# Redesigning a minibinder against a ribonuclease HI family protein

The surface covered by this binder consists mainly of a helix and the exposed loop that leads into it. It belongs to a ribonuclease HI family protein from the Patescibacteria group, and the binder is a small helical protein of 69 residues.

Target sequence: MMQSMINLQATDQVKIFSDGGARGNPGPAATGYVVIVGEEVVWEDKNYLGETTNNVAEYEAIKQALSKIASLPLLPKSIDCFLDSELVVKQLKGEYKIKQAHLALHATQVYQLIKQMKERGCAQISFNYVPRTQNKAADALVNQALDAQAKL

Starting binder: QTEAEAVAYVARNGLEQELRAAPNLREPAGADEEELTRRLDANVPGLSPEQRVTRMYLKAKRSLLGPPQ

A model of the two together, with the target as the first chain:
Amino acid sequence: MMQSMINLQATDQVKIFSDGGARGNPGPAATGYVVIVGEEVVWEDKNYLGETTNNVAEYEAIKQALSKIASLPLLPKSIDCFLDSELVVKQLKGEYKIKQAHLALHATQVYQLIKQMKERGCAQISFNYVPRTQNKAADALVNQALDAQAKL
Amino acid sequence: QTEAEAVAYVARNGLEQELRAAPNLREPAGADEEELTRRLDANVPGLSPEQRVTRMYLKAKRSLLGPPQ
Repeated sequence: MMQSMINLQATDQVKIFSDGGARGNPGPAATGYVVIVGEEVVWEDKNYLGETTNNVAEYEAIKQALSKIASLPLLPKSIDCFLDSELVVKQLKGEYKIKQAHLALHATQVYQLIKQMKERGCAQISFNYVPRTQNKAADALVNQALDAQAKL
Repeated sequence: QTEAEAVAYVARNGLEQELRAAPNLREPAGADEEELTRRLDANVPGLSPEQRVTRMYLKAKRSLLGPPQ
């Protein structure tokens, strides 16, 4: 059965909720994210990452979510991204210094992706902190990926 | 663009794990980000992996967010 593909319009109000986490820091880690148009989840995904840290998983999650949107033939003019890591949000917004070089590498990858998306008409991409209680869908996807891997 | 190639080079050569073990990234305090960018843009041979990542990060950040306030 062919999987449904999402289609976005330039005027769509697109929100991304992403989460990344590890069981142990470092430990088995995974990503999860949902893409919402209006009030409706139009896409979701999760990925096991292997052994890494919570912060790396957070960066990977938003990178995977934005990469999914960037893979589409048409991009929305704006995307609001929501993460439950205040640190990563403030680092991406340029409000916090990044003290670890490997996180700076991940932030660079996110910045380059945003630049490419802006060149294709996605002029506004925001990063916003939300409490974990408002990020339950993405958190559930992370736990699903970790639980699935733990049964192997 | 050399920045995209530099990021790919770091990932391809496994430098991410080395960077995880490295000490904290040494950024100048306060608003000296422009000074660090200028010094690293001098293209000094022998940059450490940490310095290469710092240069890439600051250039990407400036390109996207503009100069620091």

All structures and binding effects described here come from computation rather than experiment. Each candidate carries replacements in the parent, the best design so far, and is compared with it. Target residues are marked as such, and all others belong to the binder.

In the starting model, V7 and L19 of the binder's first helix lie against the target helix, L25 in the following loop meets target K99 and A101, and Y57, A60, K61 and L64 of the third helix gather around target Y111.

## R20I + L25A

Next to the parent, the R20I + L25A variant is predicted to bind the target far better. R20 had hydrogen-bonded to target T52 and touched H102, whereas I20 has no lasting contact. L25 gives up its backbone hydrogen bond to target K99, and A25 only grazes the loop.

The binder shifts, however: L19 leaves target A101 and H102, V10 takes its place, and E18 reaches target T53. The gain probably comes from this new seating, though neither replacement can be credited alone. This candidate becomes the parent.

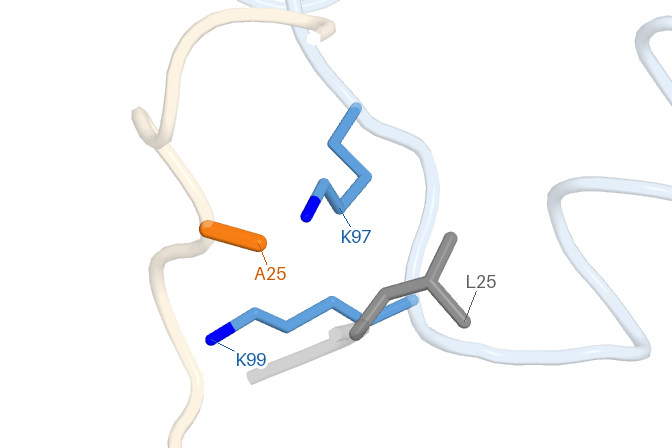
L25A near target K97 and K99, with the old binder laid onto the new pose, the old side chain in gray, the new in orange and target residues in blue. In every panel, a dashed line is a polar contact in that particular model; only those that persist from model to model count as bonds in the text.

## V7I + V10Y + K61M

The V7I + V10Y + K61M variant's engagement with the target likely fades sharply. In the parent, V7 touches target L105, V10 sits against target A101, H102 and L105, and K61 lies along target G94 and Y111. The candidate cannot be placed reliably, so the responsible change is unclear, and the parent stays.

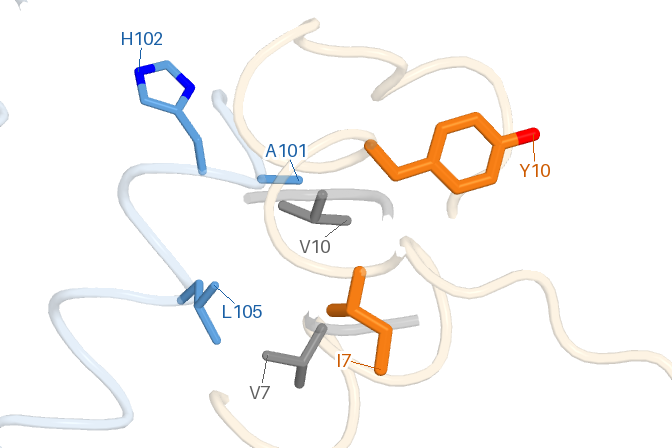
V10Y and V7I beside target A101, H102 and L105.

## N24D + R26E + Y57F

Predicted affinity following N24D + R26E + Y57F is roughly maintained. D24 gains a hydrogen bond to target Q91 and contact with L87. E26 still touches target Y96, but trades a salt bridge with target E86 for a like-charge approach, so gain and loss may cancel. F57 keeps the tyrosine's contacts with target I98, A104, A107 and Y111, suggesting that the hydroxyl is dispensable. The parent is unchanged.

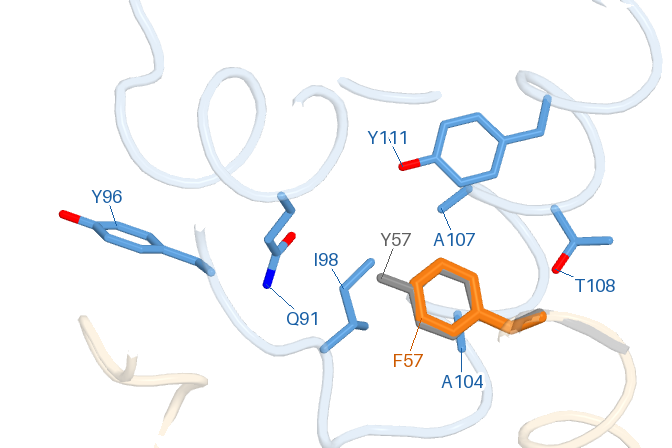
Y57F among target I98, A104, A107 and Y111.

## L15E

The L15E variant is expected to bind about as well as the parent. The first-helix leucine touched target P26, while glutamate hydrogen-bonds to target T52 and lies against T53. V10 also loses target L105. New polar contact may simply offset lost nonpolar contact, and L15 stays.

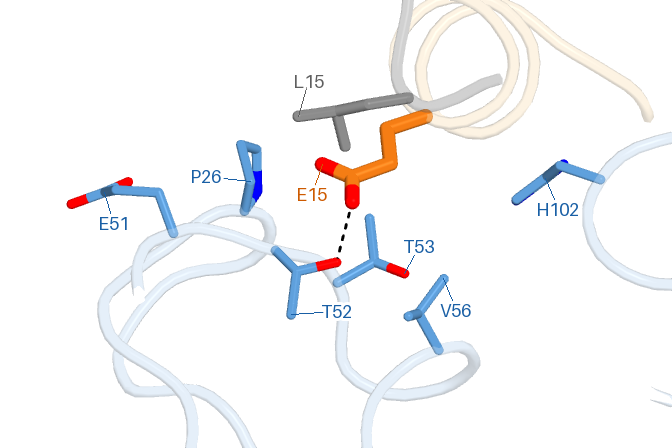
L15E near target P26, T52 and T53.

## G14S + R26I + K61S

With G14S + R26I + K61S, engagement likely weakens greatly. In the parent, G14 skims target H102, R26 pairs with target E86, and K61 rests against target Y111. The candidate removes two positive charges, but yields no dependable complex in which to separate the effects. It is set aside.

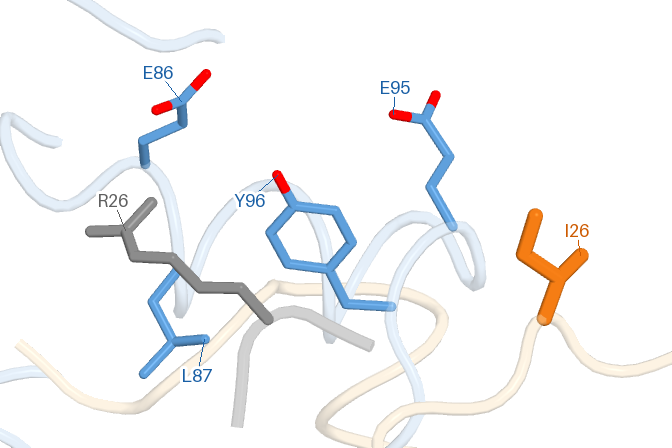
R26I near target E86 and Y96, with the variant laid onto the parent's pose.

## G14A + L36E + D41E

Computed affinity following G14A + L36E + D41E holds about level. The added methyl of A14 firms up contact with target H102, and A29 settles against target E95 and Y96. The second-helix positions contribute little before or after, with E36 just brushing target K97 and E41 making no lasting contact. None of these replacements is kept.

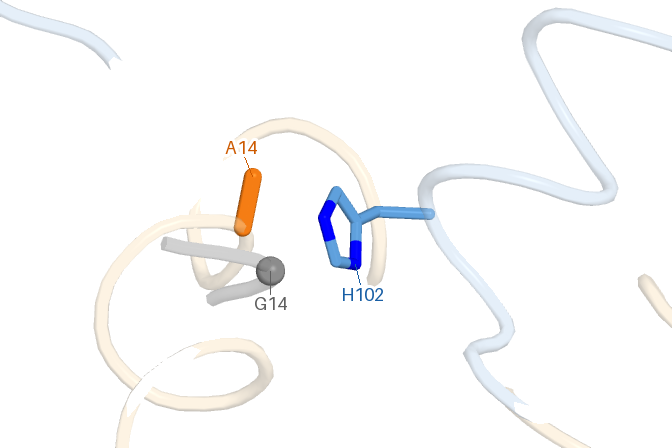
G14A beside target H102.

## N24E

Next to the parent, the N24E variant binds better in the model. The loop asparagine had no persistent partner. Glutamate hydrogen-bonds to target Q91 and the backbone of K99 and Q100, and lies among target L87, I98 and L103, although V53 loses target A101.

Backbone NH groups are good partners for a carboxylate. The earlier aspartate reached target Q91 without these backbone bonds, so the extra methylene plausibly supplies the reach. This candidate becomes the parent.

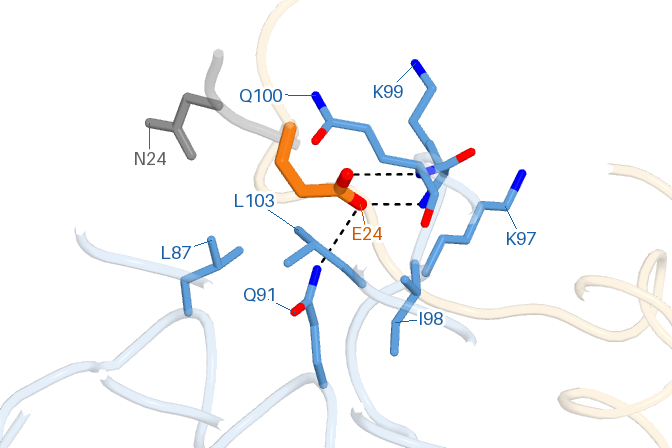
N24E among target Q91, K99, Q100 and L103.

## E18D + I20R + A60M

The E18D + I20R + A60M variant's engagement likely intensifies. The shorter D18 keeps a hydrogen bond to target H102 but lets go of T53 and Q100. Arginine returns to position 20 without finding a steady partner, and M60 offers target Y111 a larger nonpolar side chain than alanine did. K61 loses target G94, and L64 loses target K118.

Better coverage of the tyrosine may help, but the contacts do not clearly explain the gain. All three replacements pass into the new parent.

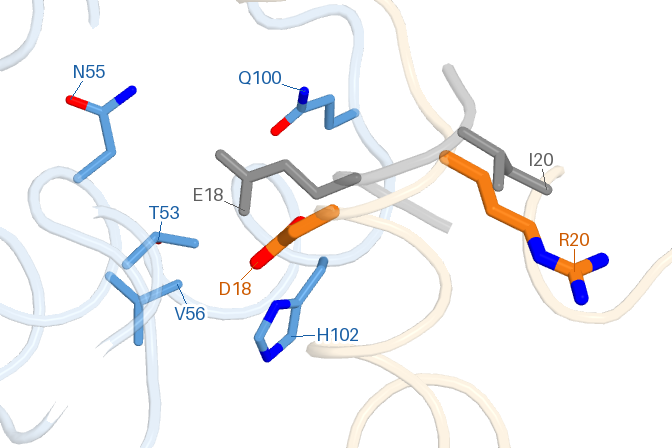
E18D and I20R near target T53, Q100 and H102.

## L19F + A29L + L64Y

Predicted affinity following L19F + A29L + L64Y decreases steeply. F19 loses the leucine's contact with target P26. L29 touches target G94 but lacks the backbone hydrogen bond that joined A29 to target E95. Y64 retains target Y111 and I114, trading K115 for a hydrogen bond to the I125 backbone. The larger side chains may collectively disturb the fit, and the parent stands.

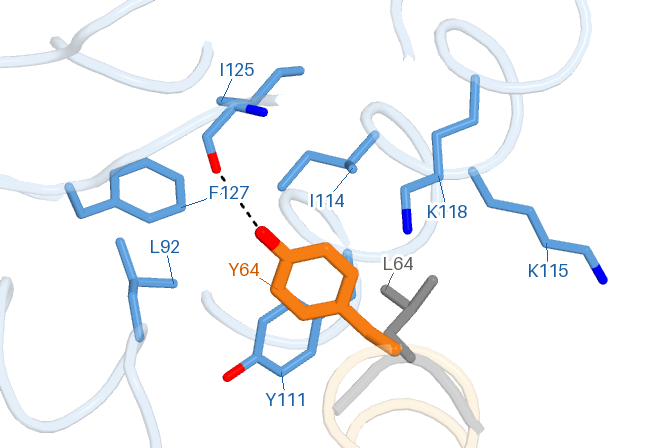
L64Y near target Y111, I114, K115 and I125.

## L15Y + K61L

The L15Y + K61L variant is predicted to bind far worse than the parent. Y15 meets target P26, E51 and T52 just as leucine did, and L61 still touches target Y111. E33 and L65 even add contacts, with target K97 and K93 respectively. The contacts do not account for the loss, and the candidate is dropped.

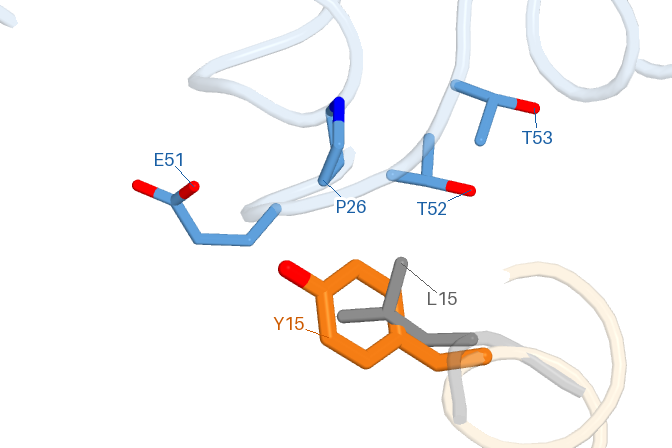
L15Y beside target P26, E51 and T52.

## V7L + V10N + P28Q

Engagement likely falls off markedly with V7L + V10N + P28Q. L7 and N10 barely reach the target patch around L105 that the valines covered. In the loop, Q28 leans on target Y96, which proline only skimmed, and D18 gains a hydrogen bond to target T53. A loosened first helix is a plausible cause of the decline. The parent remains.

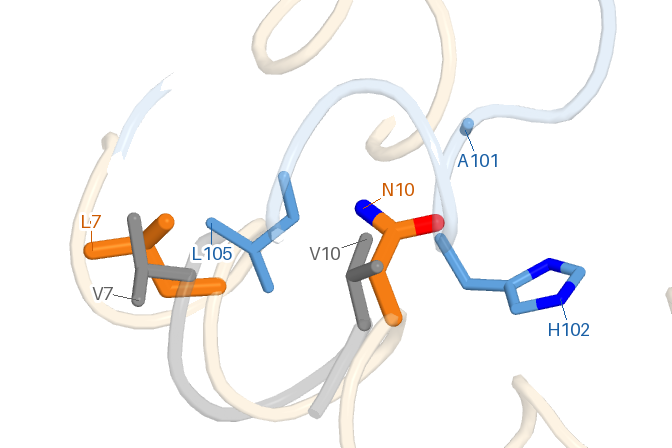
V10N and V7L near target A101, H102 and L105.

## V10D

Modelled affinity following V10D decreases greatly. Valine's contacts with target A101, H102 and L105 disappear, and gains elsewhere, such as M56 against target T108, do not compensate. Burying a carboxylate against largely nonpolar groups carries a high desolvation cost, which probably keeps aspartate off this patch. V10 is retained.

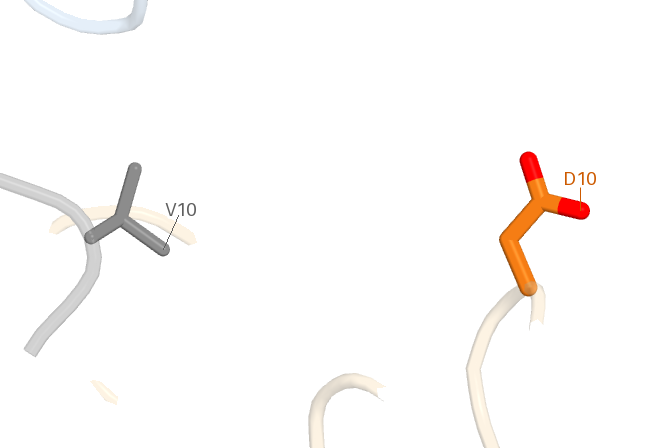
V10D with the old binder laid onto the new pose and no target residue close enough to be drawn.

## K61M

Next to the parent, the K61M variant is expected to bind far worse. Lysine lay against target Y111, and with methionine no reliable binding arrangement emerges. Methionine resembles the lysine stem but lacks its charge. Since the serine and leucine candidates also declined, the charged tip may matter, although no salt bridge shows why. K61 stays.

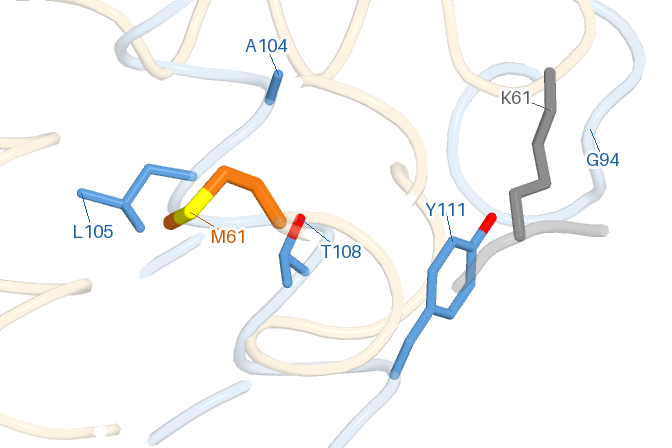
K61M near target G94, T108 and Y111, with the variant laid onto the parent's pose.

## V10W + A21G

The V10W + A21G variant's engagement likely drops substantially. W10 touches target A101 and H102 but loses L105, while G21 gives up a faint contact with target Q100. V53 regains target A101. The indole may be too large for valine's place, though glycine could also loosen the loop. Neither is carried forward.

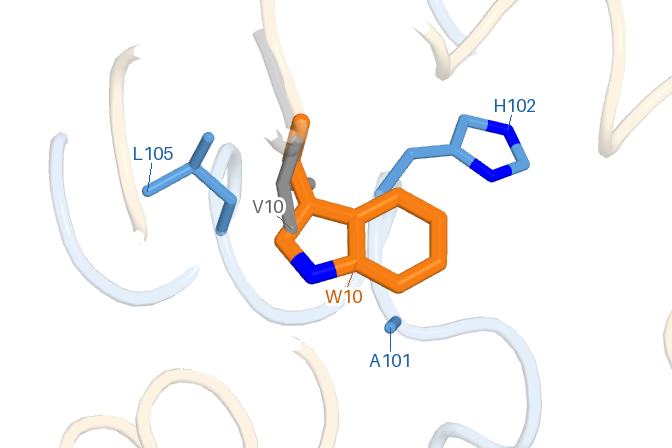
V10W against target A101 and H102, with L105 nearby.

## P28Y

Computed affinity following P28Y decreases sharply. Proline only grazes target E95, Y96 and K97, yet the tyrosine variant has no trustworthy placement. A bulky ring may disturb the neighbors E27 and A29, whose backbones pair with the target loop. The parent keeps its proline.

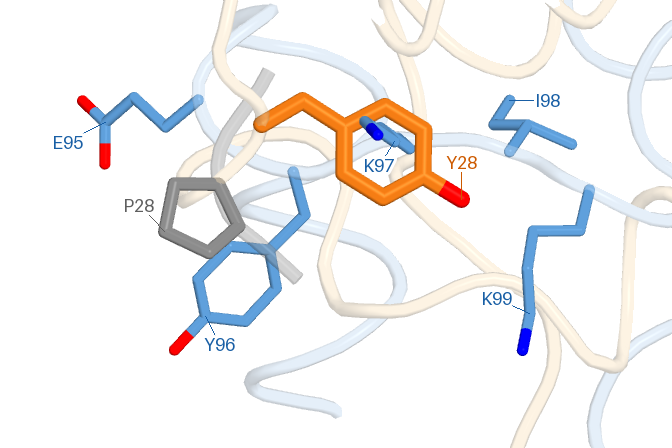
P28Y near target E95, Y96 and K97, with the variant laid onto the parent's pose.

## A29S + Y57L

The A29S + Y57L variant binds far worse than the parent in the prediction. A29 had held target E95 and Y96, and Y57 had spanned target I98, A104, A107 and Y111, but the new complex is too uncertain to read. Leucine may underfill a site that accepted phenylalanine, though serine could share the blame. Both are discarded.

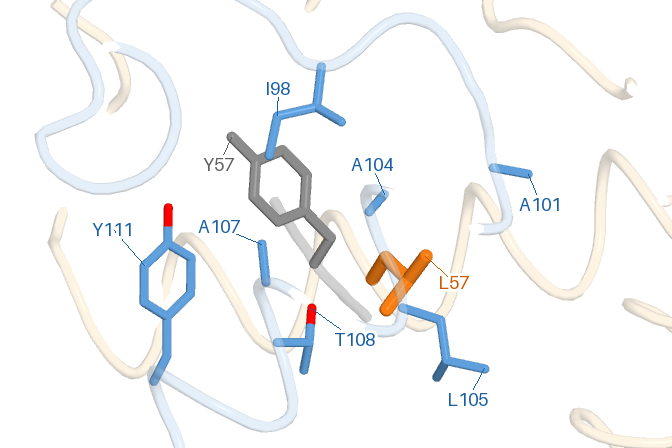
Y57L among target I98, A104, A107 and Y111.

## P28K

With P28K, engagement likely remains steady. Lysine rests against target Y96, where proline made only glancing contact. Proline's rigidity therefore seems unnecessary, and a flexible chain may find room that tyrosine could not. With no clear gain, the parent stays.

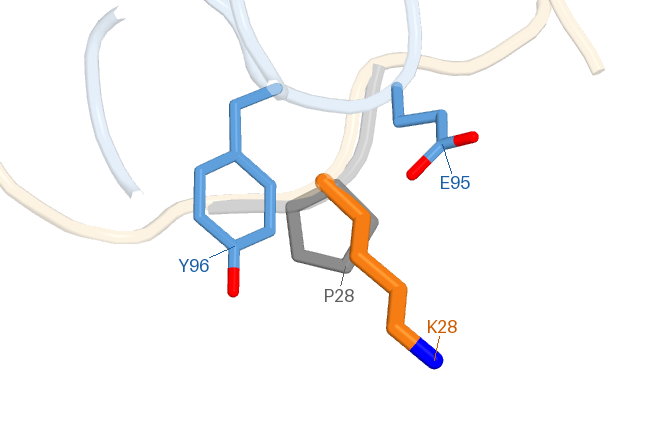
P28K beside target E95 and Y96.

## R26D + A29L + Y57A

Predicted affinity following R26D + A29L + Y57A falls a long way. The replacements reverse the charge facing target E86, enlarge the residue beside target Y96 and remove the ring next to target Y111. Any could contribute, and no credible complex is available to distinguish them. The parent is retained.

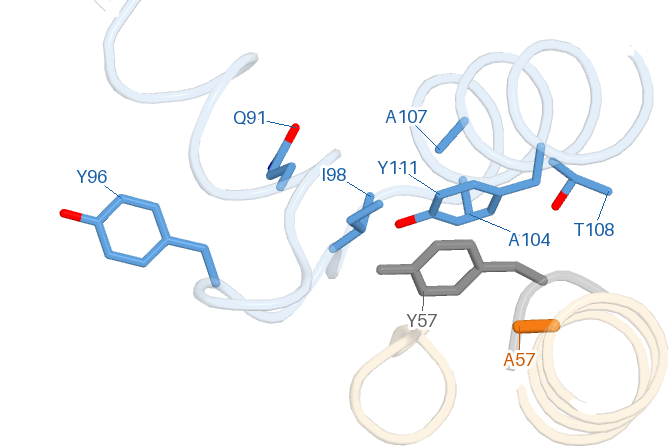
Y57A near target I98, A104, A107 and Y111.

## E24K

Next to the parent, the E24K variant is predicted to bind worse. Lysine keeps none of glutamate's hydrogen bonds to target Q91 or the K99 and Q100 backbone, and A22 loses its own backbone bond to target Q100. An ammonium group cannot accept hydrogen bonds, which supports the inference that this site suits a long acceptor. E24 stays.

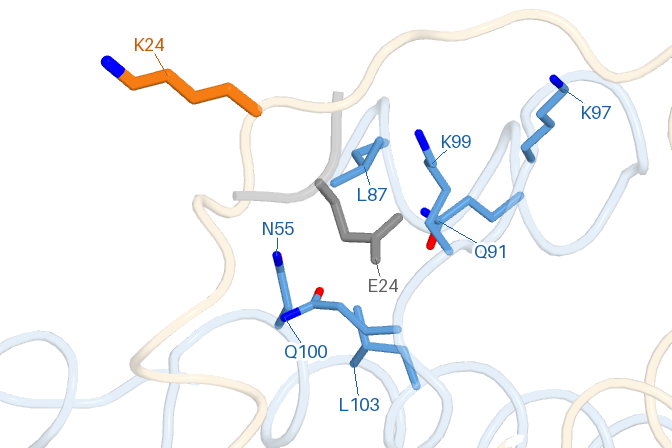
E24K near target Q91, K99 and Q100.

## The resulting design

The best design overall is the parent formed by E18D + I20R + A60M. It differs from the start by E18D + N24E + L25A + A60M, has a confidently modelled interface and is predicted to bind far better.

Final binder: QTEAEAVAYVARNGLEQDLRAAPEAREPAGADEEELTRRLDANVPGLSPEQRVTRMYLKMKRSLLGPPQ

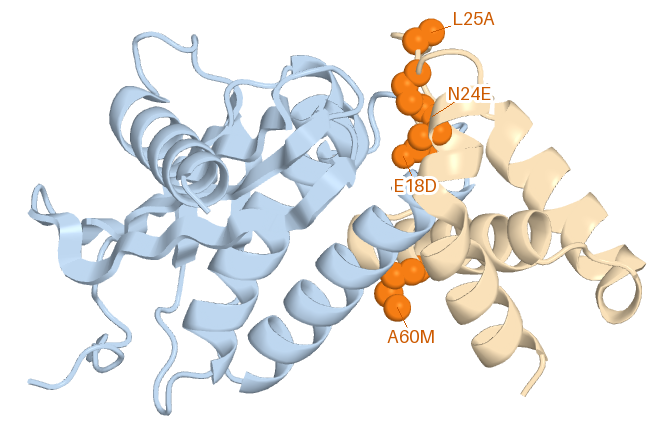
The final complex, with the target in pale blue, the binder in pale orange and side chains that differ from the start as orange spheres.

## What this target wants

On the first helix, the predictions favor a compact nonpolar residue, valine, at position 10 against target A101, H102 and L105, flanked by V7 and an acid at 18 that hydrogen-bonds to target H102. Aspartate at 10 is strongly disfavored, and asparagine and large rings fare poorly there in combination with other changes.

In the loop, they favor glutamate at 24, reaching target Q91 and the K99 and Q100 backbone, over asparagine or lysine. The best models also have alanine at 25 and 29, backbone pairing through E27 and A29, and a salt bridge from R26 to target E86, though that bridge may be dispensable. Position 28 accepts proline or lysine, while tyrosine is best avoided.

On the third helix, the predictions favor an aromatic ring at 57, with M60, K61 and L64 around target Y111. Lysine is worth keeping at 61, since every candidate with an uncharged residue there is predicted to bind far worse.